Biochemist: How does the starting nanobody sit on its target, a protein adenylyltransferase from Methanobacteriaceae, or possibly one domain of it?

The target is: MESITSILNQEKIIFAYLHGSFLKENFRDIDLAIYLEKKLDKKEALHLEFEIESELENAIHFPVDVRILNHSPLSFRYNVFKEGTLLFSKDELTRSDFISLTMVMYHDFNFYRKRYMKEALGLEI

The starting binder is: QVQLVESGGGSAQPGGSLRLSCAVSGSSLTPYSMGWFRQAPGKQRELVARIANEGGLTNYADSVKGRFTISRDNGWNTVYLQSNSLKPEDSAVYYCNVKIKDYGDYPSYHYWGQGTQVTVSS

Structure prediction before any mutation:
């Protein structure tokens, strides 16, 4: 944890979460979600993910998966905030705003998904 | 179903070379990265090298920098580890690892080979 937090504590990263299978008994990797100060294009984002994963794998010798929250799918963001563990935050207002937006958008999305399932496919969920 | 098959292990003299290969089959997605971990008896598993699909970026453990070279074929079906200037401390079981990231629904998949033994005479 301290090694992971130390490596993740870079100027670009506003906050980070631990999530996924590591929080469960039968985990296969360490899953991390990070929020960046500024937008990166797709190539830059993949490059940064690889760089951080490599540094962590060198330090802890265990497979690491890093995902950037800024442009991630809504359901992924929701699950990270619902079930993940905050590792650090440099800006609680930015984090709170992003979480709040995610929750509002997820509930709106889920409402329309349930209506589609009922009306189009005949499924009550 | 994704399958990984390592080959190229065996015995070497100090200062010798071996080329490890890992054939990847059964995946409809192109790997995000491929690499090698190793584990000697009674020791912690450690990263050896990894190569990224994007940009061809590589990462090496300090213990192998300048001696080992990771590469892959153009189709990303095989990853190679050219292991030069071998030392007795390089003796270990070498495991191929493939990471697949699906950016559509965001699952990550990690696949491991069964391992290939590398033994460098002391």
């Amino acid at each position: 944890m301290e090694s992971i937090t130390s490596i993740l504590n870079q100027e670009k990263i506003i906050f980070a979460y631990l999530h996924g299978s590591f929080l469960k008994e039968n985990f296969r990797d360490i899953d991390l979600a990070i929020y960046l100060e500024k937008k990166l294009d797709k190539k830059e984002a993949l490059h940064l993910e690889f760089e951080i994963e490599s540094e962590l794998e060198n330090a802890i010798h265990f497979p690491v998966d890093v995902r950037i929250l800024n442009h991630s799918p809504l359901s992924f963001r929701y699950n990270v905030f619902k079930e993940g563990t905050l590792l650090f935050s440099k800006d609680e207002l930015t984090r709170s705003d992003f979480i709040s937006l995610t929750m509002v958008m997820y509930h709106d999305f889920n409402f329309y998904r349930k209506r589609y399932m009922k009306e189009a496919l005949g499924l009550e969920i | 179903q994704v399958q990984l098959v390592e080959s190229g292990g065996g015995s070497a003299q100090p200062g010798g070379s071996l080329r490890l290969s890992c054939a990847v089959s059964g995946s409809s997605l192109t790997p995000y990265s491929m690499g090698w971990f190793r584990q000697a008896p009674g020791k912690q598993r450690e990263l050896v090298a990894r190569i990224a699909n994007e940009g061809g970026l590589t990462n090496y453990a300090d213990s192998v920098k300048g001696r080992f070279t990771i590469s892959r074929d153009n189709g990303w079906n095989t990853v190679y580890l050219q292991s030069n200037s071998l030392k007795p401390e390089d003796s270990a079981v070498y495991y191929c690892n493939v990471k697949i990231k699906d950016y559509g629904d965001y699952p990550s998949y990690h696949y491991w080979g069964q391992g290939t033994q590398v033994t460098v005479s002391s």

Structural biologist: Its CDR1 and CDR2 loops gather around Phe50 on a target helix. CDR3 reaches the target's acidic Glu49, Glu53 and Asp65 and follows a strand to Arg67, while the framework touches the target's His61 and Pro63. Numbering is sequential along each chain, not by an antibody scheme. All structures and effects on binding here are computed, not measured.

Biochemist: Each step alters the best binder so far, the parent sequence. What does Leu57Asn do?

Structural biologist: Leu57 rests against target His47 and Phe50. The change is predicted to be neutral, so the parent stays. Asn57 still touches Phe50 and hydrogen-bonds to His47, perhaps trading nonpolar contact for a polar one of similar value.

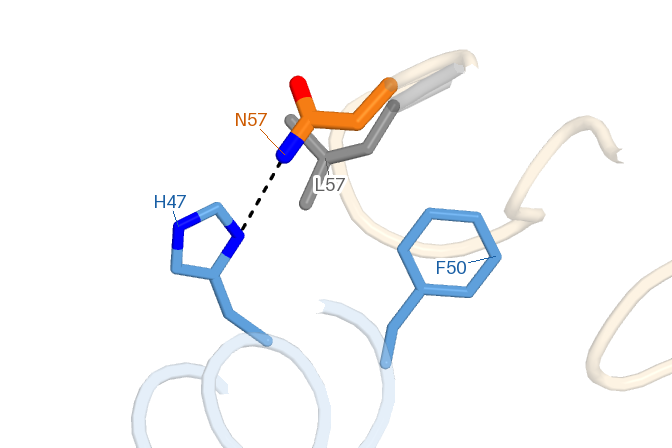
Leu57Asn, with the old side chain gray, the new one orange, and target His47 and Phe50 blue. Here and below, any dashes link polar atoms that lie close in one sampled model; some don't hold up in repeat predictions, and the text doesn't count them.

Biochemist: And Ala52Ser + His110Phe?

Structural biologist: Ala52 touches target Phe50, and His110 lies against target Asp29, hydrogen-bonding to it. The predicted effect is positive, and both changes enter the parent sequence. Ser52 keeps the Phe50 contact, while Phe110 gives up the hydrogen bond and lies across target Asp29 and Asp65. Broader packing may help, though neither change can be credited alone.

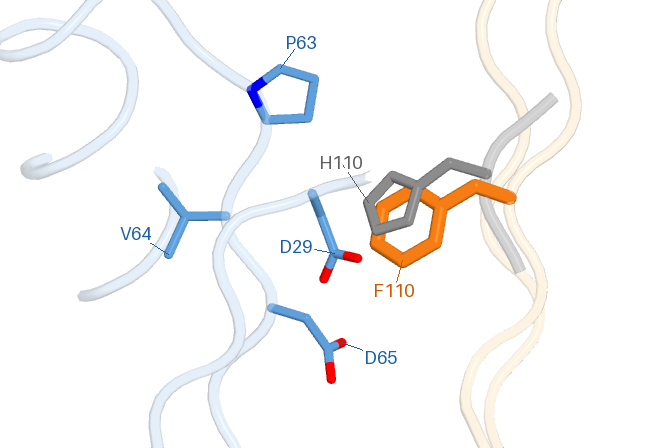
His110Phe beside target Asp29, Pro63, Val64 and Asp65.

Biochemist: What about Ser52Gly + Phe110Leu, at the same positions?

Structural biologist: These replace the side chains meeting target Phe50, Asp29 and Asp65. The predicted effect is negligible, and neither is kept. Gly52 only grazes Phe50, Leu110 shifts to target Pro63, and added framework contacts may offset the losses.

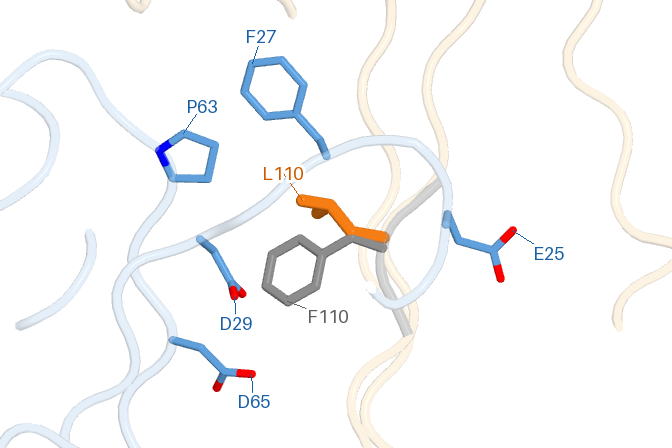
Phe110Leu near target Asp29, Pro63 and Asp65.

Biochemist: How does Tyr32Val + Glu54Trp fare?

Structural biologist: Tyr32 contacts target Leu46, Phe50 and Glu53, with hydrogen bonds as well as packing; Glu54 lies against target Lys43, Leu46 and His47. The pair is predicted to be neutral, leaving the parent unchanged. Val32 has no stable contact, but Trp54 keeps the neighbours Glu54 has, and binder Phe37 reaches target His61 and Phe62, which may compensate.

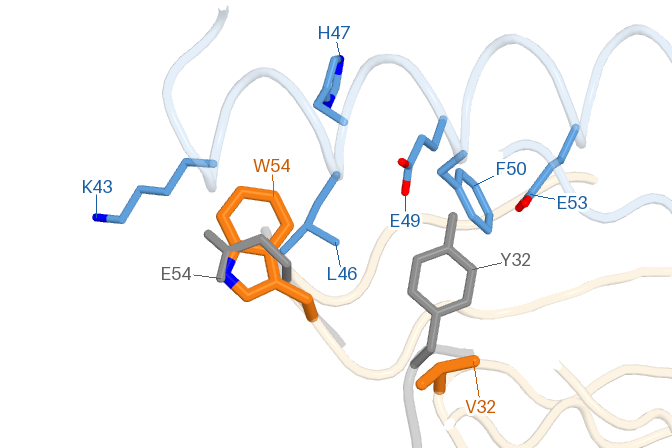
Tyr32Val + Glu54Trp with target Lys43, Leu46, His47, Phe50 and Glu53.

Biochemist: And Glu54Tyr by itself?

Structural biologist: Glu54 again starts against target Lys43, Leu46 and His47. This change is predicted to be deleterious and is dropped. Of those contacts, Tyr54 retains only Leu46. Since the larger tryptophan keeps them all in the previous step, poor fit along the helix seems a likelier cause than bulk.

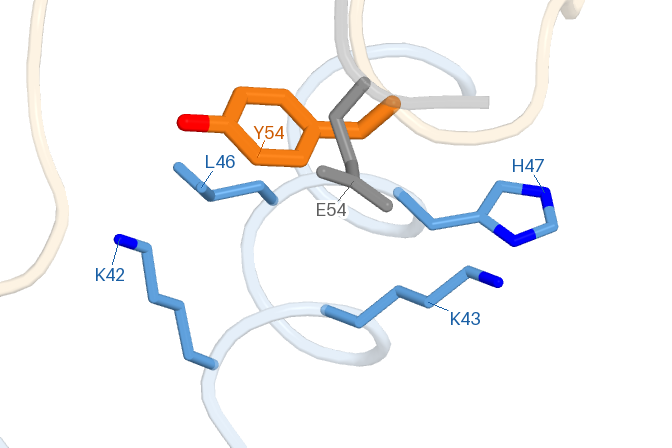
Glu54Tyr near target Lys42, Lys43, Leu46 and His47.

Biochemist: What happens with Asp105Val, in CDR3?

Structural biologist: Asp105 only brushes target Pro73 and Ser75. The predicted effect is neutral, so aspartate stays. Val105 makes a backbone hydrogen bond to target Arg67, but its side chain probably contributes little.

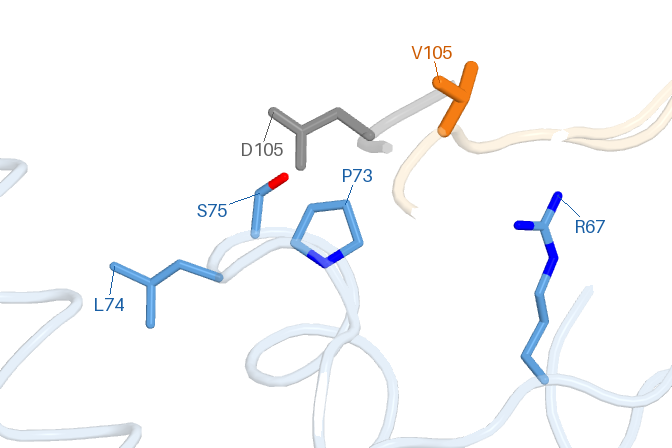
Asp105Val with target Arg67, Pro73, Leu74 and Ser75.

Biochemist: What of Arg50Ile + Glu54Arg?

Structural biologist: Binder Arg50 leans on target Phe50 and forms salt bridges with target Glu53 and Glu57; Glu54 sits by target Lys43, Leu46 and His47. The predicted effect is strongly negative, and the pair is discarded. Ile50 still touches Phe50 but cannot form salt bridges, while Arg54 brings a positive charge against Lys43. Either could be costly.

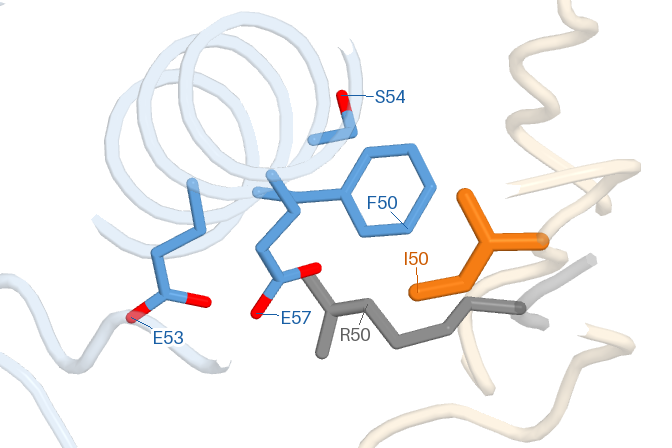
Arg50Ile facing target Phe50, Glu53, Ser54 and Glu57.

Biochemist: And Lys99Leu?

Structural biologist: Lys99 forms salt bridges with target Glu53 and Asp65 and a hydrogen bond to the backbone of target Val64. Replacing it is predicted to be beneficial, so Leu99 joins the parent sequence. The leucine rests against Asp65, and binder Phe37 gains contact with target His61 and Phe62. Burying a charge means stripping away its water, and this lysine's salt bridges may not repay that cost.

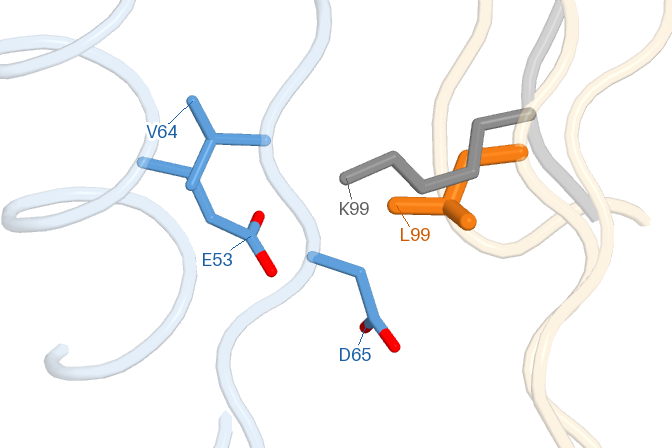
Lys99Leu beside target Glu53, Val64 and Asp65.

Biochemist: How about Ser33Tyr + Leu99Tyr?

Structural biologist: Ser33 touches target Phe50, and Leu99 target Asp65. This step is predicted to be strongly deleterious and is not kept. Both tyrosines retain those partners, and Tyr99 adds a hydrogen bond to Asp65, but the framework loses contacts with target His61 and Phe62. One or both rings may be too large for the surfaces to close.

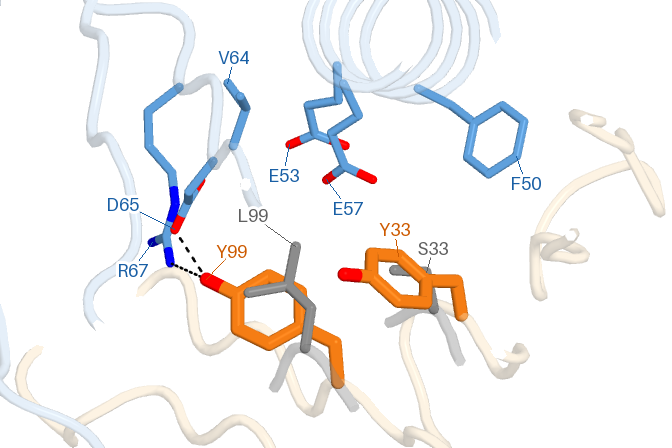
Ser33Tyr + Leu99Tyr with target Phe50, Glu53, Glu57 and Asp65.

Biochemist: What does Arg50Ile do alone?

Structural biologist: In this parent, Arg50 lies against target Phe50 and Glu57, forming a salt bridge with the latter. The predicted effect is strongly negative, so arginine stays. The variant cannot be placed reliably on the target, so its contacts are unknown. The likely lesson is that this site needs arginine's charge or reach, which isoleucine lacks.

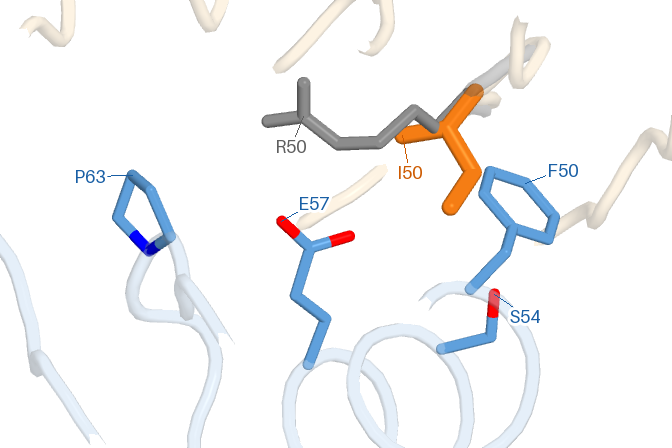
Arg50Ile laid onto the parent's pose, with target Phe50, Ser54, Glu57 and Pro63.

Biochemist: And Lys101Ser?

Structural biologist: Lys101 pairs with target Glu49, Glu53 and Asp65 and hydrogen-bonds to the backbone of target Val66. Serine is predicted to be highly deleterious, and the parent keeps lysine. No trustworthy binding arrangement emerges, but a short, uncharged side chain presumably cannot bridge that acidic cluster. Lys99 and Lys101 thus have similar partners yet very different predicted value.

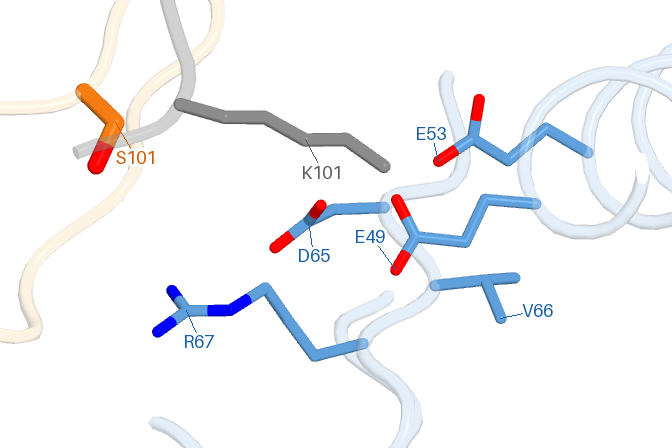
Lys101Ser laid onto the parent's pose, with target Glu49, Glu53, Asp65, Val66 and Arg67.

Biochemist: What comes of Leu57Met + Asp105Leu?

Structural biologist: Leu57 contacts target His47 and Phe50, and Asp105 now touches target Ser75. The predicted effect is negligible, and neither is carried forward. Met57 takes over leucine's contacts, while Leu105 finds no lasting partner. Both positions appear tolerant.

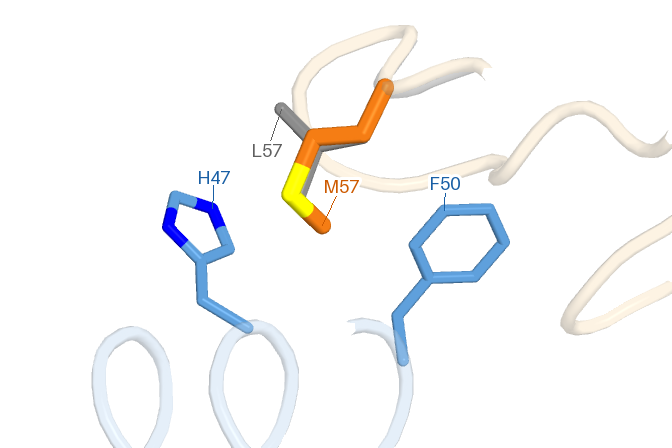
Leu57Met beside target His47 and Phe50.

Biochemist: And Tyr32Trp?

Structural biologist: Tyr32 lies on target Leu46, Phe50 and Glu53, hydrogen-bonding to the backbone of Leu46 and Phe50. Tryptophan is predicted to be neutral, so tyrosine remains. Trp32 covers target Glu49, Phe50 and Glu53 without those bonds, which suggests they are dispensable.

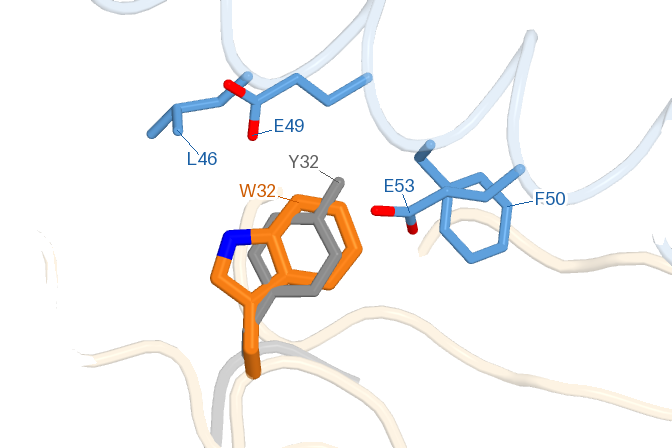
Tyr32Trp with target Leu46, Glu49, Phe50 and Glu53.

Biochemist: What about Tyr106Trp?

Structural biologist: In the current parent, Tyr106 makes only glancing contact with target Arg67. The predicted effect is neutral, and the parent stands. Trp106 forms a backbone hydrogen bond with Arg67, but the larger ring apparently finds nothing extra to grip.

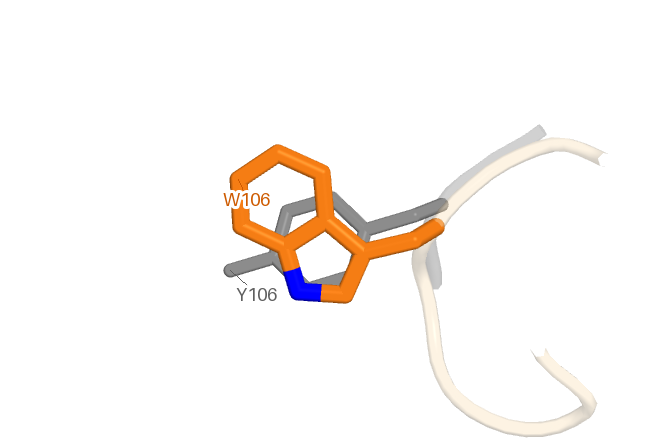
Tyr106Trp, with no target residue near enough to be drawn.

Biochemist: How does Asn59Gln + Gly104Glu turn out?

Structural biologist: Asn59 touches target Phe50 and Ser54 and hydrogen-bonds to target Asn58; Gly104 skims target Arg67 and Pro73. The pair is predicted to be beneficial, and both join the parent sequence. Gln59 settles against Ser54 and Asn58, and binder Tyr60 gains a backbone hydrogen bond to Asn58, while Glu104 hardly reaches Pro73. A better fit around Asn58 is plausible, but the changes are not separated.

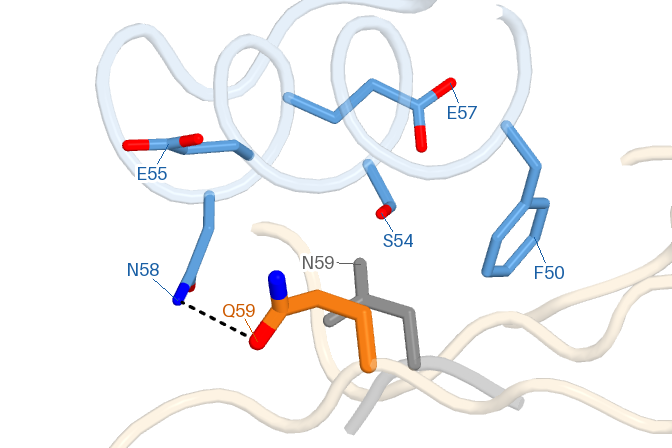
Asn59Gln near target Phe50, Ser54, Glu57 and Asn58.

Biochemist: And Thr58Gly + Phe110Met?

Structural biologist: Thr58 just grazes target Phe50, whereas Phe110 spans target Asp29, Pro63, Val64 and Asp65. The predicted effect is negative, so neither is kept. Met110 gains a backbone hydrogen bond to target Arg28 but loses Val64 and Asp65, and binder Leu57 leaves target His47 and Phe50. Reduced packing, a CDR2 loosened by glycine, or both could be responsible.

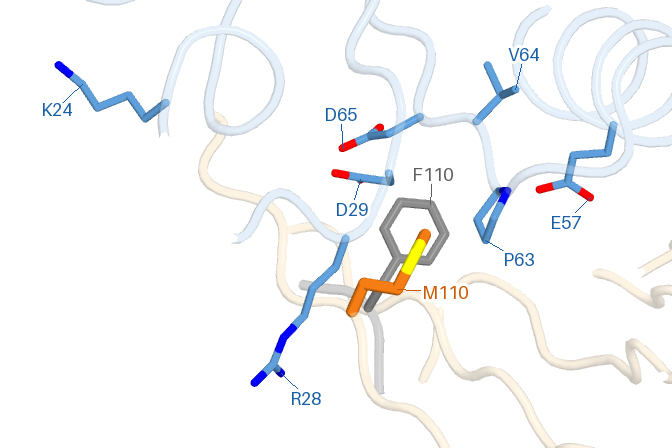
Phe110Met with target Arg28, Asp29, Pro63, Val64 and Asp65.

Biochemist: Which design comes out best overall?

Structural biologist: The one carrying Ala52Ser + Asn59Gln + Lys99Leu + Gly104Glu + His110Phe: QVQLVESGGGSAQPGGSLRLSCAVSGSSLTPYSMGWFRQAPGKQRELVARISNEGGLTQYADSVKGRFTISRDNGWNTVYLQSNSLKPEDSAVYYCNVLIKDYEDYPSYFYWGQGTQVTVSS

Relative to the start, the predicted effect is strongly positive, and the interface is modelled with confidence.

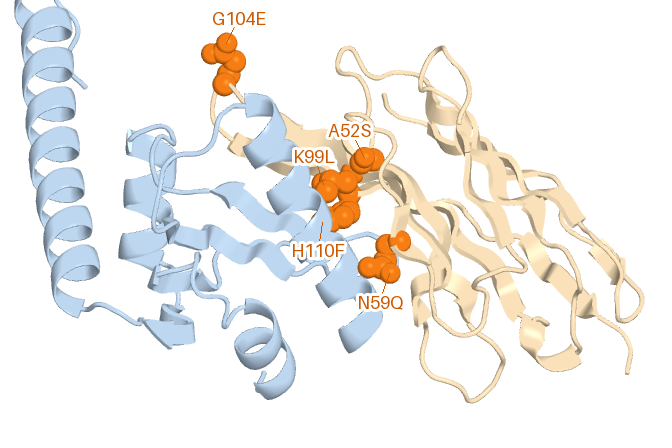
The whole final complex, with the target pale blue, the binder pale orange, and side chains that differ from the start as orange spheres.

Biochemist: So what does this target want from a binder?

Structural biologist: The predictions favor long, positively charged side chains at two binder positions: Arg50, against target Phe50 and Glu57, and Lys101, among target Glu49, Glu53 and Asp65. Yet at binder position 99 they prefer the nonpolar leucine to another lysine.

Around these anchors, the favored design surrounds target Phe50 with CDR1 and CDR2, and sets binder Phe37 against the target loop from His61 to Pro63. Binder Phe110 offers a broad nonpolar face and Gln59 a polar contact with the helix, though their support, like that for Ser52 and Glu104, comes only from paired changes. Binder positions 32, 57, 105 and 106 tolerate the substitutions tried.

The predictions argue against shorter, uncharged residues at either anchor, against tyrosine at 54, against tyrosines at 33 and 99 together, and against combining glycine at 58 with methionine at 110.